# Mutating a minibinder against a bacterial cupin domain

Target, a bacterial cupin type-2 domain-containing protein: MTSSPLADLHLSPALVDLDLHPDRFAEIPGLRGLRIARLGQLGNKTLEVLEAAKGVVVPALTHPSSESGRVLSGSLRFMRDGVVRDLKAGDTWNVEAGKLQGPHLVLEDGTRVAILREGKSALDVV

Starting design, a 91-residue helical minibinder: MSVKEKAEEAFEKFRKTKNPKVLKKQGDKFLKKDNKEAVIEFGAELIRLALPDITDEQAKDAVRLSLKIQKKQEKDPEMKKRIEKVLKALE

Co-folded model of the target and the binder:
């Protein structure tokens, strides 16, 4: 018996097939074209999906906790440690707490990424 | 040295050391001087150094979000107030 993709809160490769209705997403204050859907929380772990329009720039961020990510669809230009990679569906990243990542450039409209974070998000600006 | 030249220097130091504090140190110098325009220009120039093909509006939006995050993370109340002044200048 398989559990749902969210039962253990992890970045499964199967997440690339996840079909989220657009109304699951809310805008992030202060940045047009960047929306978030929070899929679940288990203890200290949160799983969320960001959806972004082409041309959105996510600034360089240092998170207080570690972060893992997977591109679900579309593509983005991902910068870490001064090195840029273009990521597409299925590609992943990991960033330790305190490390700088970004800026990132969204290359396609409707690009979606899944993020698994332990602890608080830098994008929680409230 | 110009704000652009300060950004180039800080970015190159970051590339060599991989230490993000070299970027924060320079940004904080502009904040401590209450130089709102330099804070904005420095942030935008750092973004353009990493992503040279973005527009001025894209860089400005990213600086705004970066400052909102920085304000939330900042523990020094005086520095929080300075960041808020810059955010108001970006409205």
């Amino acid at each position: 018996m398989t559990s749902s993709p969210l039962a253990d809160l992890h970045l499964s490769p199967a997440l690339v097939d996840l079909d989220l209705h657009p109304d699951r997403f809310a805008e992030i204050p202060g940045l047009r074209g960047l929306r978030i859907a929070r899929l679940g929380q288990l203890g200290n772990k949160t799983l969320e999906v960001l959806e972004a329009a082409k041309g959105v720039v996510v600034p360089a961020l240092t998170h207080p906790s570690s972060e893992s990510g997977r591109v679900l669809s579309g593509s983005l230009r991902f910068m870490r440690d001064g090195v840029v990679r273009d990521l597409k569906a299925g590609d992943t990243w990991n960033v330790e707490a305190g490390k700088l990542q970004g800026p990132h450039l969204v290359l396609e409209d409707g690009t979606r990424v899944a993020i698994l974070r332990e602890g608080k998000s830098a994008l929680d600006v409230v | 040295m110009s704000v652009k030249e300060k950004a180039e220097e800080a970015f190159e130091k970051f590339r060599k050391t991989k230490n993000p504090k070299v970027l924060k140190k320079q940004g904080d110098k502009f904040l401590k001087k209450d130089n709102k325009e330099a804070v904005i220009e420095f942030g935008a120039e750092l973004i353009r150094l990493a992503l040279p093909d973005i527009t001025d509006e894209q860089a400005k939006d990213a600086v705004r979000l970066s400052l909102k995050i920085q304000k939330k993370q900042e523990k020094d109340p005086e520095m929080k107030k300075r960041i808020e002044k810059v955010l108001k200048a970006l409205e």

The site spans target strands and loops. Binder helices 1 to 3 and their connecting loops face target Met79, Asp81, Gly82, Leu100, Pro103 and Leu105. Binder helix 4 runs past target Val57, Pro59 and Leu61 toward Ala122 and Val125.

All structures here are computed, as is every verdict on whether binding improves, worsens or stays level. Each mutant is built on the current lead, initially the starting design, and compared with it.

## Helix 4 and the Leu51 loop

Following R64E and I69T, the complex is predicted to be less stable. Binder Arg64 only grazes target Gly30, and Glu64 makes no lasting contact. Binder Ile69 rests against target Leu61, Ala122 and Val125, whereas the smaller, polar Thr69 loses Val125. Poorer coverage of this hydrophobic patch is a plausible cause, although the mutations are not separated.

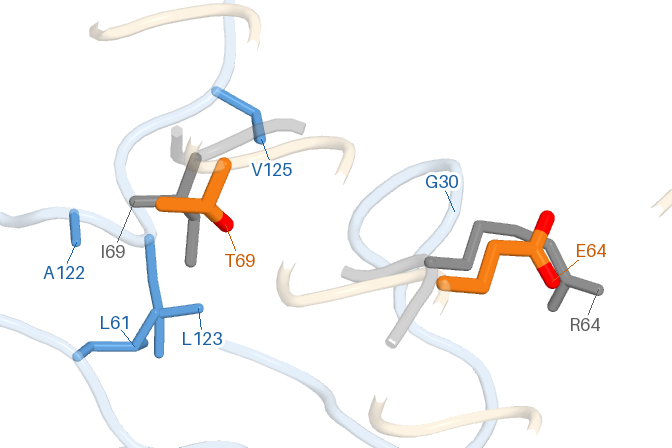
I69T and R64E near target Gly30, Leu61, Ala122 and Val125, with old side chains gray, new ones orange and target residues blue. Throughout, dashed lines are the polar contacts of just the one model drawn; the discussion ignores those that don't recur across predictions.

P20I, A62F and Q73V vs. the current lead: much weaker predicted binding. The mutant cannot be placed reliably, so its contacts are unknown. In the lead, binder Pro20 touches target Leu100, Ala62 lies against target Val57, and Gln73 skims target Thr62 and Ala122. A phenyl ring may not fit where alanine's methyl sits, but the other mutations could also contribute.

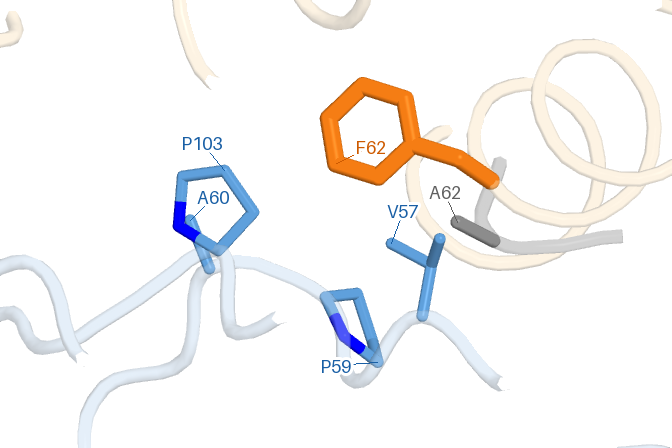
A62F beside target Val57, Pro59, Ala60 and Pro103.

For L51F and A62Q, the model expects binding to fall sharply, and it finds no convincing arrangement of the chains. Binder Leu51 normally nestles among target Arg77, Pro103 and Leu105. Both mutations add bulk, and Gln62 also brings a polar amide toward target Val57, so crowding at either position is possible.

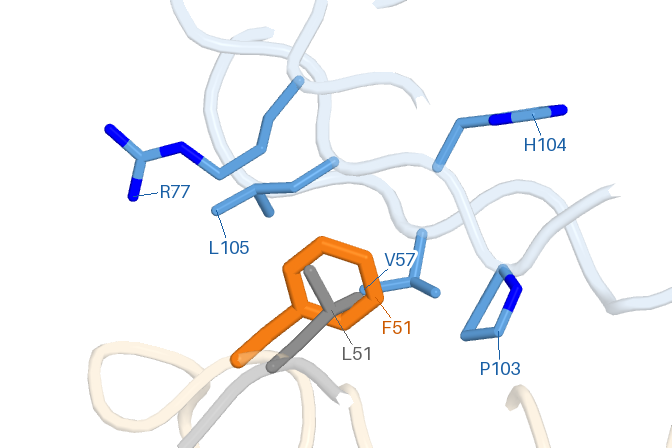
L51F among target Val57, Arg77, Pro103 and Leu105.

With R15E, L51I and Q73E, the predicted complex is far less stable and its geometry uncertain. Glu15 gives up the arginine that hydrogen-bonds to the backbone of target Gly82, and Glu73 adds charge near target Thr62. Isoleucine matches leucine in size but branches closer to the backbone, which may suit the space beside target Pro103 poorly. No single cause can be assigned.

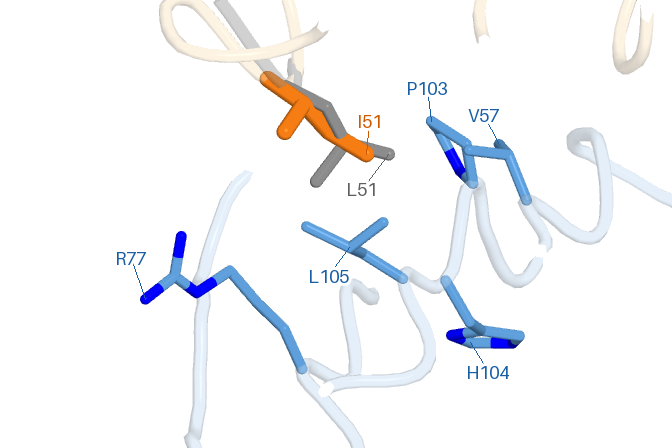
L51I beside target Arg77, Pro103 and Leu105.

## Around target Gly82, Val57 and Val125

R15F and K68E vs. the current lead: about equivalent in the prediction. Binder Phe15 still touches target Gly82 but cannot form the hydrogen bond, which therefore looks dispensable. Glu68, like Lys68, only brushes target Gly30 and Val125. Elsewhere, binder Phe14 and Lys18 lose target Asp81, while Leu51 trades target Arg77 for Val57. The lead is unchanged.

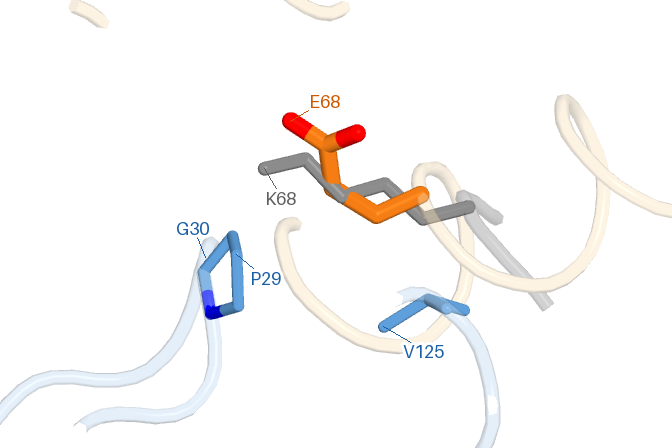
K68E near target Pro29, Gly30 and Val125.

For K18F, Q58F and A62F, binding is expected to drop steeply, with no dependable binding mode. The mutations remove binder Lys18 from beside target Asp81 and eliminate Gln58's hydrogen bond to the backbone of target Gly55. Phe62 again accompanies a large loss, which strengthens the suspicion of limited room at target Val57 without proving it.

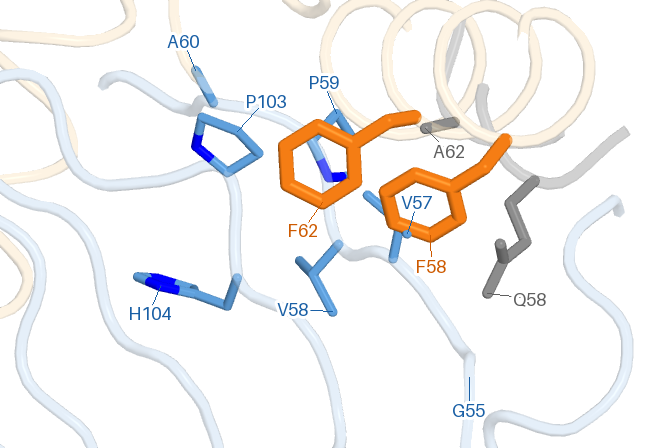
Q58F and A62F, overlaid on the earlier design's pose, near target Gly55, Val57 and Pro59.

Following F14K, D61Y and K72R, the modelled complex is much less stable, and the binder's position is unresolved. In the lead, binder Phe14 lies against target Asp81 and Leu100, Asp61 skims target Leu31 and Arg32, and Lys72 meets target Asp124 and Val125. Since K72R preserves charge, the lost ring at 14 or the added bulk at 61 seems more suspect.

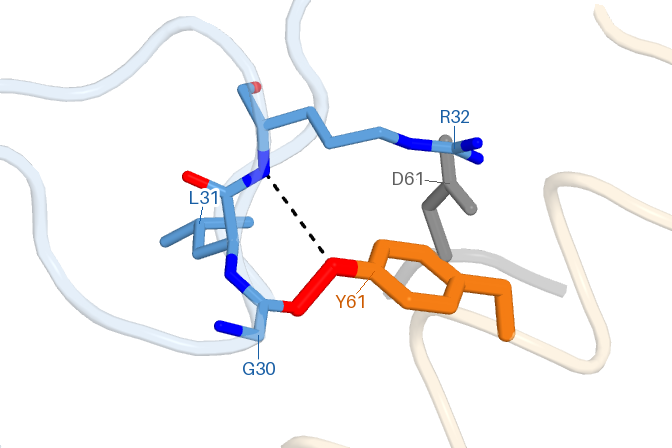
D61Y near target Gly30, Leu31 and Arg32.

R15L and K72E vs. the current lead: predicted to be roughly equivalent, so neither is kept. Binder Leu15 only grazes target Gly82. Glu72 stays against target Val125 but loses lysine's hydrogen bond to the Asp124 backbone. Both original hydrogen bonds vanish at no clear cost, perhaps because water can satisfy these backbone groups equally well.

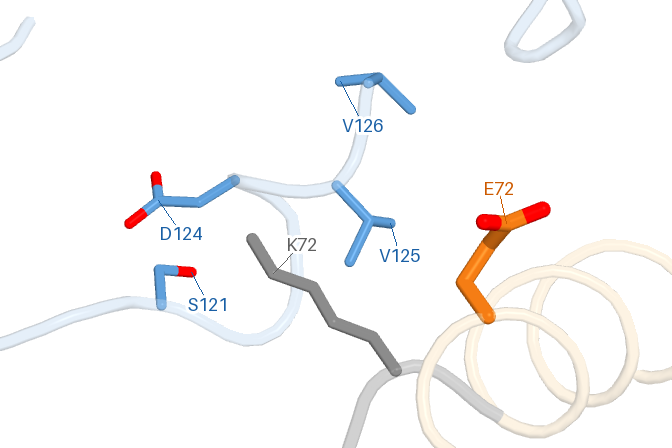
K72E beside target Asp124, Val125 and Val126.

For F14T and K72F, the model expects binding to fall. Binder Thr14 loses target Asp81 and scarcely reaches Leu100. Phe72 keeps target Val125 and loses the Asp124 hydrogen bond, just as the tolerated Glu72 does. That points toward the shrunken side chain at 14 as the likelier cause.

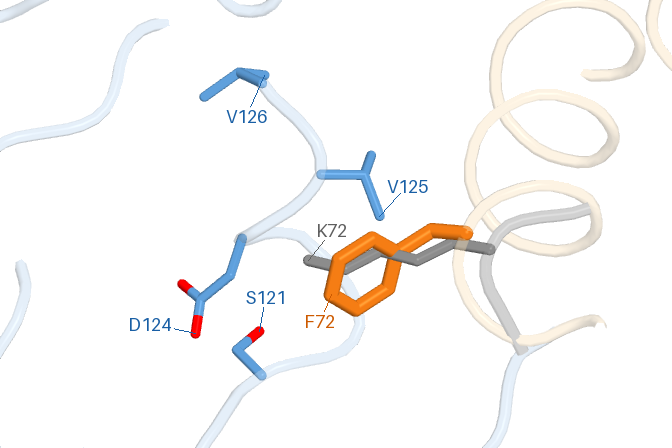
K72F beside target Asp124, Val125 and Val126.

## Helices 1 to 3 and the strands around target Met79

With F11L and F14R, predicted stability of the complex is far lower. Binder Phe11 leans on target Met79, and Phe14 on Asp81 and Leu100, but neither replacement holds a contact. Binder Arg15 and Lys18 also lose contacts, and Lys72 approaches the like-charged target Lys120. The rings appear to seat helix 1 in a way that leucine and a flexible, charged arginine cannot.

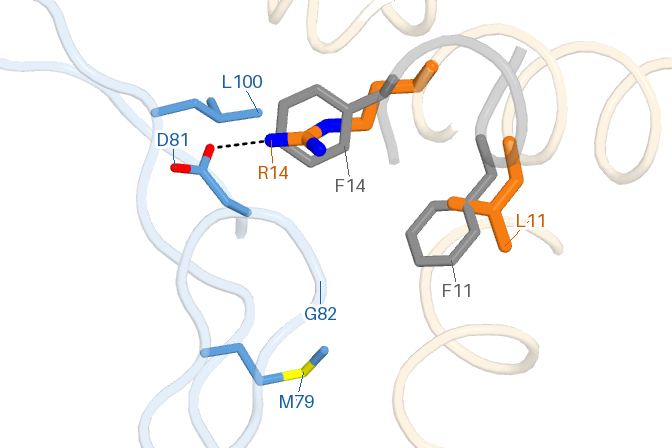
F14R and F11L near target Met79, Asp81, Gly82 and Leu100.

A50V and A62T vs. the current lead: stronger predicted binding. Binder Val50 keeps alanine's partners, target Met79 and Pro103, with a larger nonpolar side chain. Binder Thr62 retains target Val57 and adds Pro59, while Ile54 and Ser66 loosen from those same residues, respectively. Threonine may fill a gap too small for phenylalanine or glutamine, though neither mutation is tested alone. This mutant becomes the current lead.

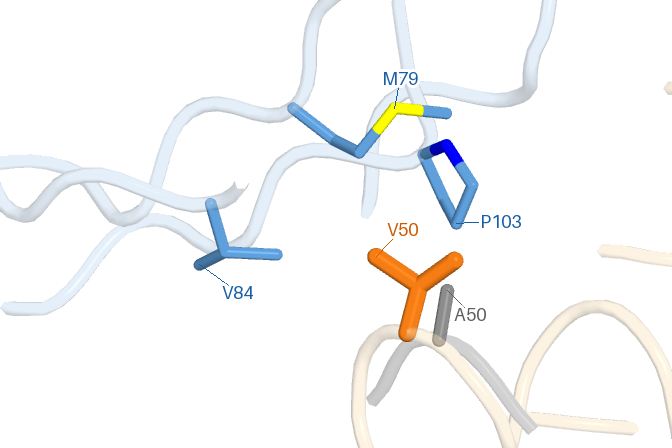
A50V beside target Met79, Val84 and Pro103.

For R15K and K71Y, binding is expected to hold, and the lead stays. Binder Lys15 sits more firmly against target Gly82 than Arg15 now does, while neither residue at 71 engages the target consistently. Position 15 again seems to have little influence.

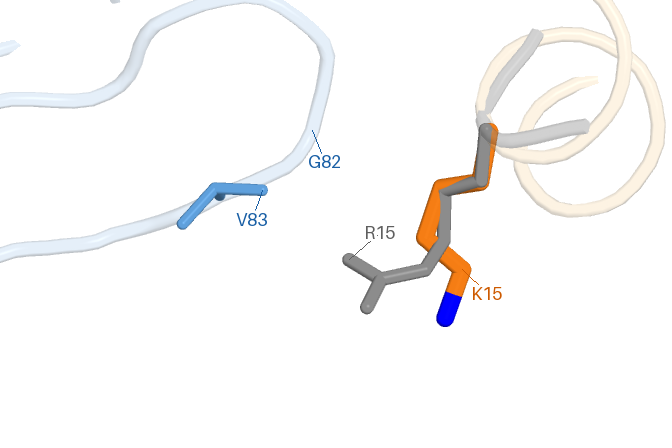
R15K near target Gly82 and Val83.

Following P20V and K72R, the complex is modelled as about equally stable. Binder Val20 replaces proline against target Leu100, and Arg72 replaces lysine against target Val125. Similar chemistry meets the same partners, and neither mutation is carried forward.

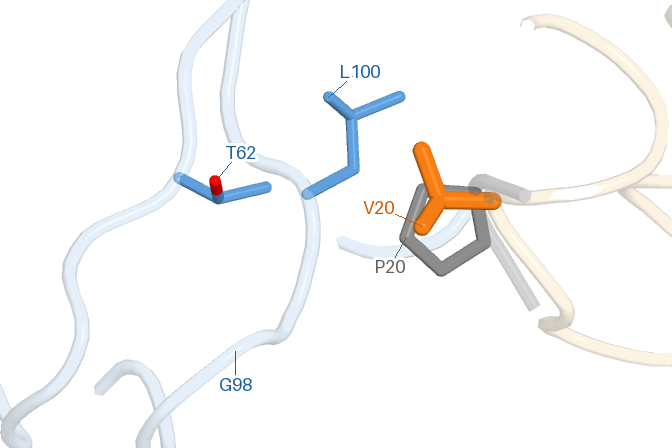
P20V near target Thr62, Gly98 and Leu100.

F11Y, L51I and I54A vs. the current lead: much weaker in the prediction. Binder Tyr11 brushes target Gly82, as Phe11 now does. Ile51 keeps target Val57, Pro103 and Leu105 but loses Arg77, and Ala54 gives up a light touch on Val57. These modest changes do not fully explain so large a loss. Altered packing within the binder may contribute, and every mutant replacing Leu51 so far fares badly.

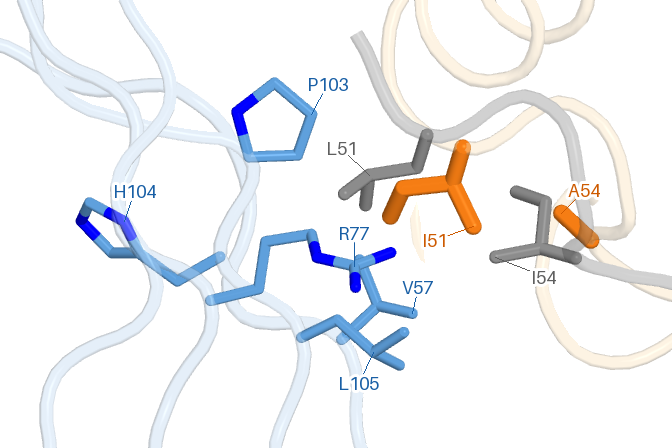
L51I and I54A near target Val57, Arg77, Pro103 and Leu105.

## The target's Leu61 loop and Met79 patch

For R48K, V63A and Q70F, the model expects binding to rise. Binder positions 48 and 63 make no sustained target contact before or after. Gln70 makes none either, but Phe70 lays its ring against hydrophobic target Leu61. Binder Ser66 also gains a hydrogen bond to the target Ala60 backbone, Gln58 meets target Val57, and Phe11 settles on target Gly82. Phe70 is the most direct explanation, although indirect effects of the others remain possible. All three pass into the current lead.

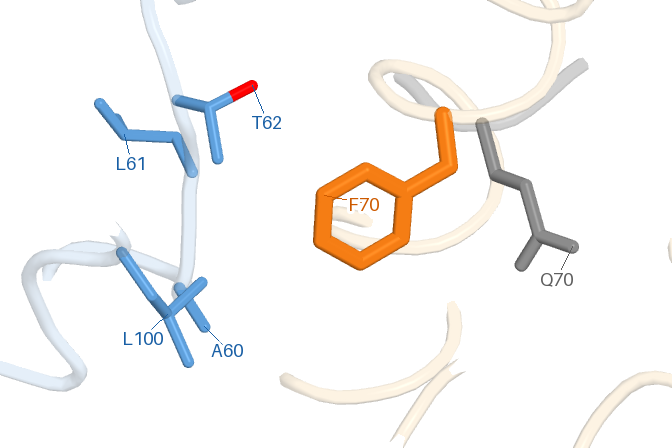
Q70F beside target Ala60, Leu61, Thr62 and Leu100.

With F14H and K72R, the predicted complex is about as stable as before, and the lead stays. Binder His14 keeps target Asp81 and Leu100 but loses Phe14's contacts with Met79 and Gly82. Binder Pro20 slips off target Leu100, while Arg72 retains target Val125. Histidine's flat ring may preserve something that lysine, threonine and arginine lack at 14.

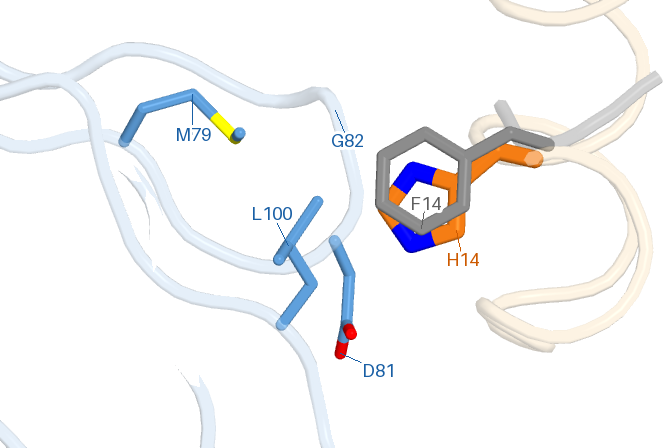
F14H among target Met79, Asp81, Gly82 and Leu100.

I47V and V50A vs. the current lead: computed to be about equivalent, so neither is kept. Binder Val47 still reaches target Pro103, and Ala50 still meets Met79 and Pro103, with some contacts shifting elsewhere. Restoring alanine costs nothing evident here, which hints that the earlier gain owes more to A62T than to A50V.

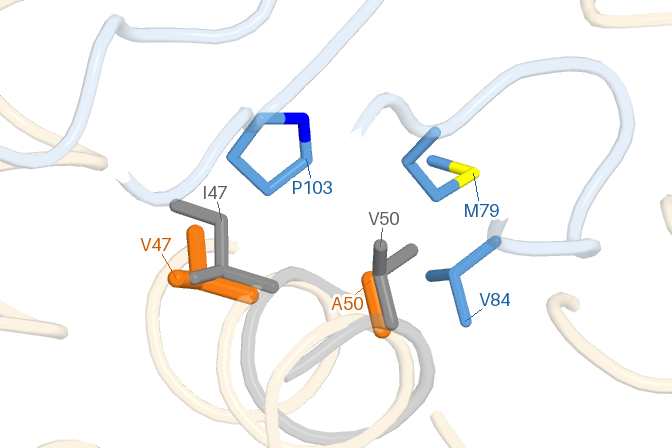
V50A and I47V near target Met79, Val84 and Pro103.

## What the target asks of a binder

The best design carries R48K, A50V, A62T, V63A and Q70F. Its predicted binding is far stronger than the starting design's, and its interface is modelled with confidence.

Final sequence: MSVKEKAEEAFEKFRKTKNPKVLKKQGDKFLKKDNKEAVIEFGAELIKLVLPDITDEQAKDTARLSLKIFKKQEKDPEMKKRIEKVLKALE

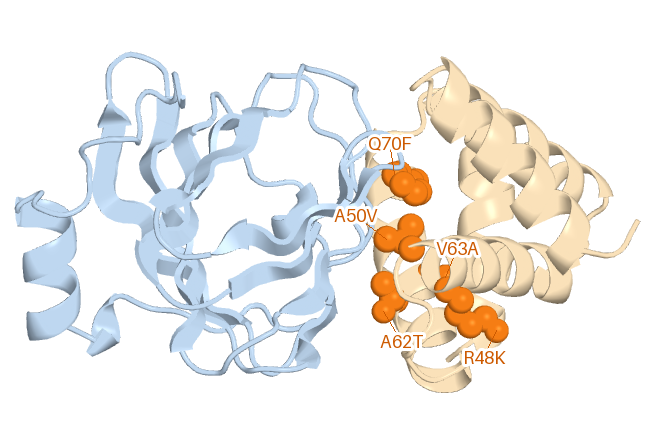
The whole final complex, with the target pale blue, the binder pale orange and side chains that differ from the start as orange spheres.

The predictions favor a largely nonpolar binder face. On one side, they favor a ring at binder position 14 against target Asp81 and Leu100, with Phe11 alongside. Leu51 is best kept among target Val57, Arg77, Pro103 and Leu105, while small to medium aliphatic residues at 47 and 50 cover target Pro103.

Along binder helix 4, they favor a compact threonine at 62 against target Val57 and Pro59, isoleucine at 69 against target Leu61, Ala122 and Val125, and phenylalanine at 70 on target Leu61. Binder Gln58, Ser66 and Gln73 add modelled hydrogen bonds to the backbone of target Gly55, Ala60 and Thr62, respectively, though their individual worth is untested. Binder positions 15 and 72 tolerate varied side chains but show no gain from them.

The changes to avoid are long or bulky residues at binder position 62, replacing Leu51, a small or positively charged residue at 14, and a smaller polar one at 69. Each of these warnings rests on predictions for mutants that also carry other mutations.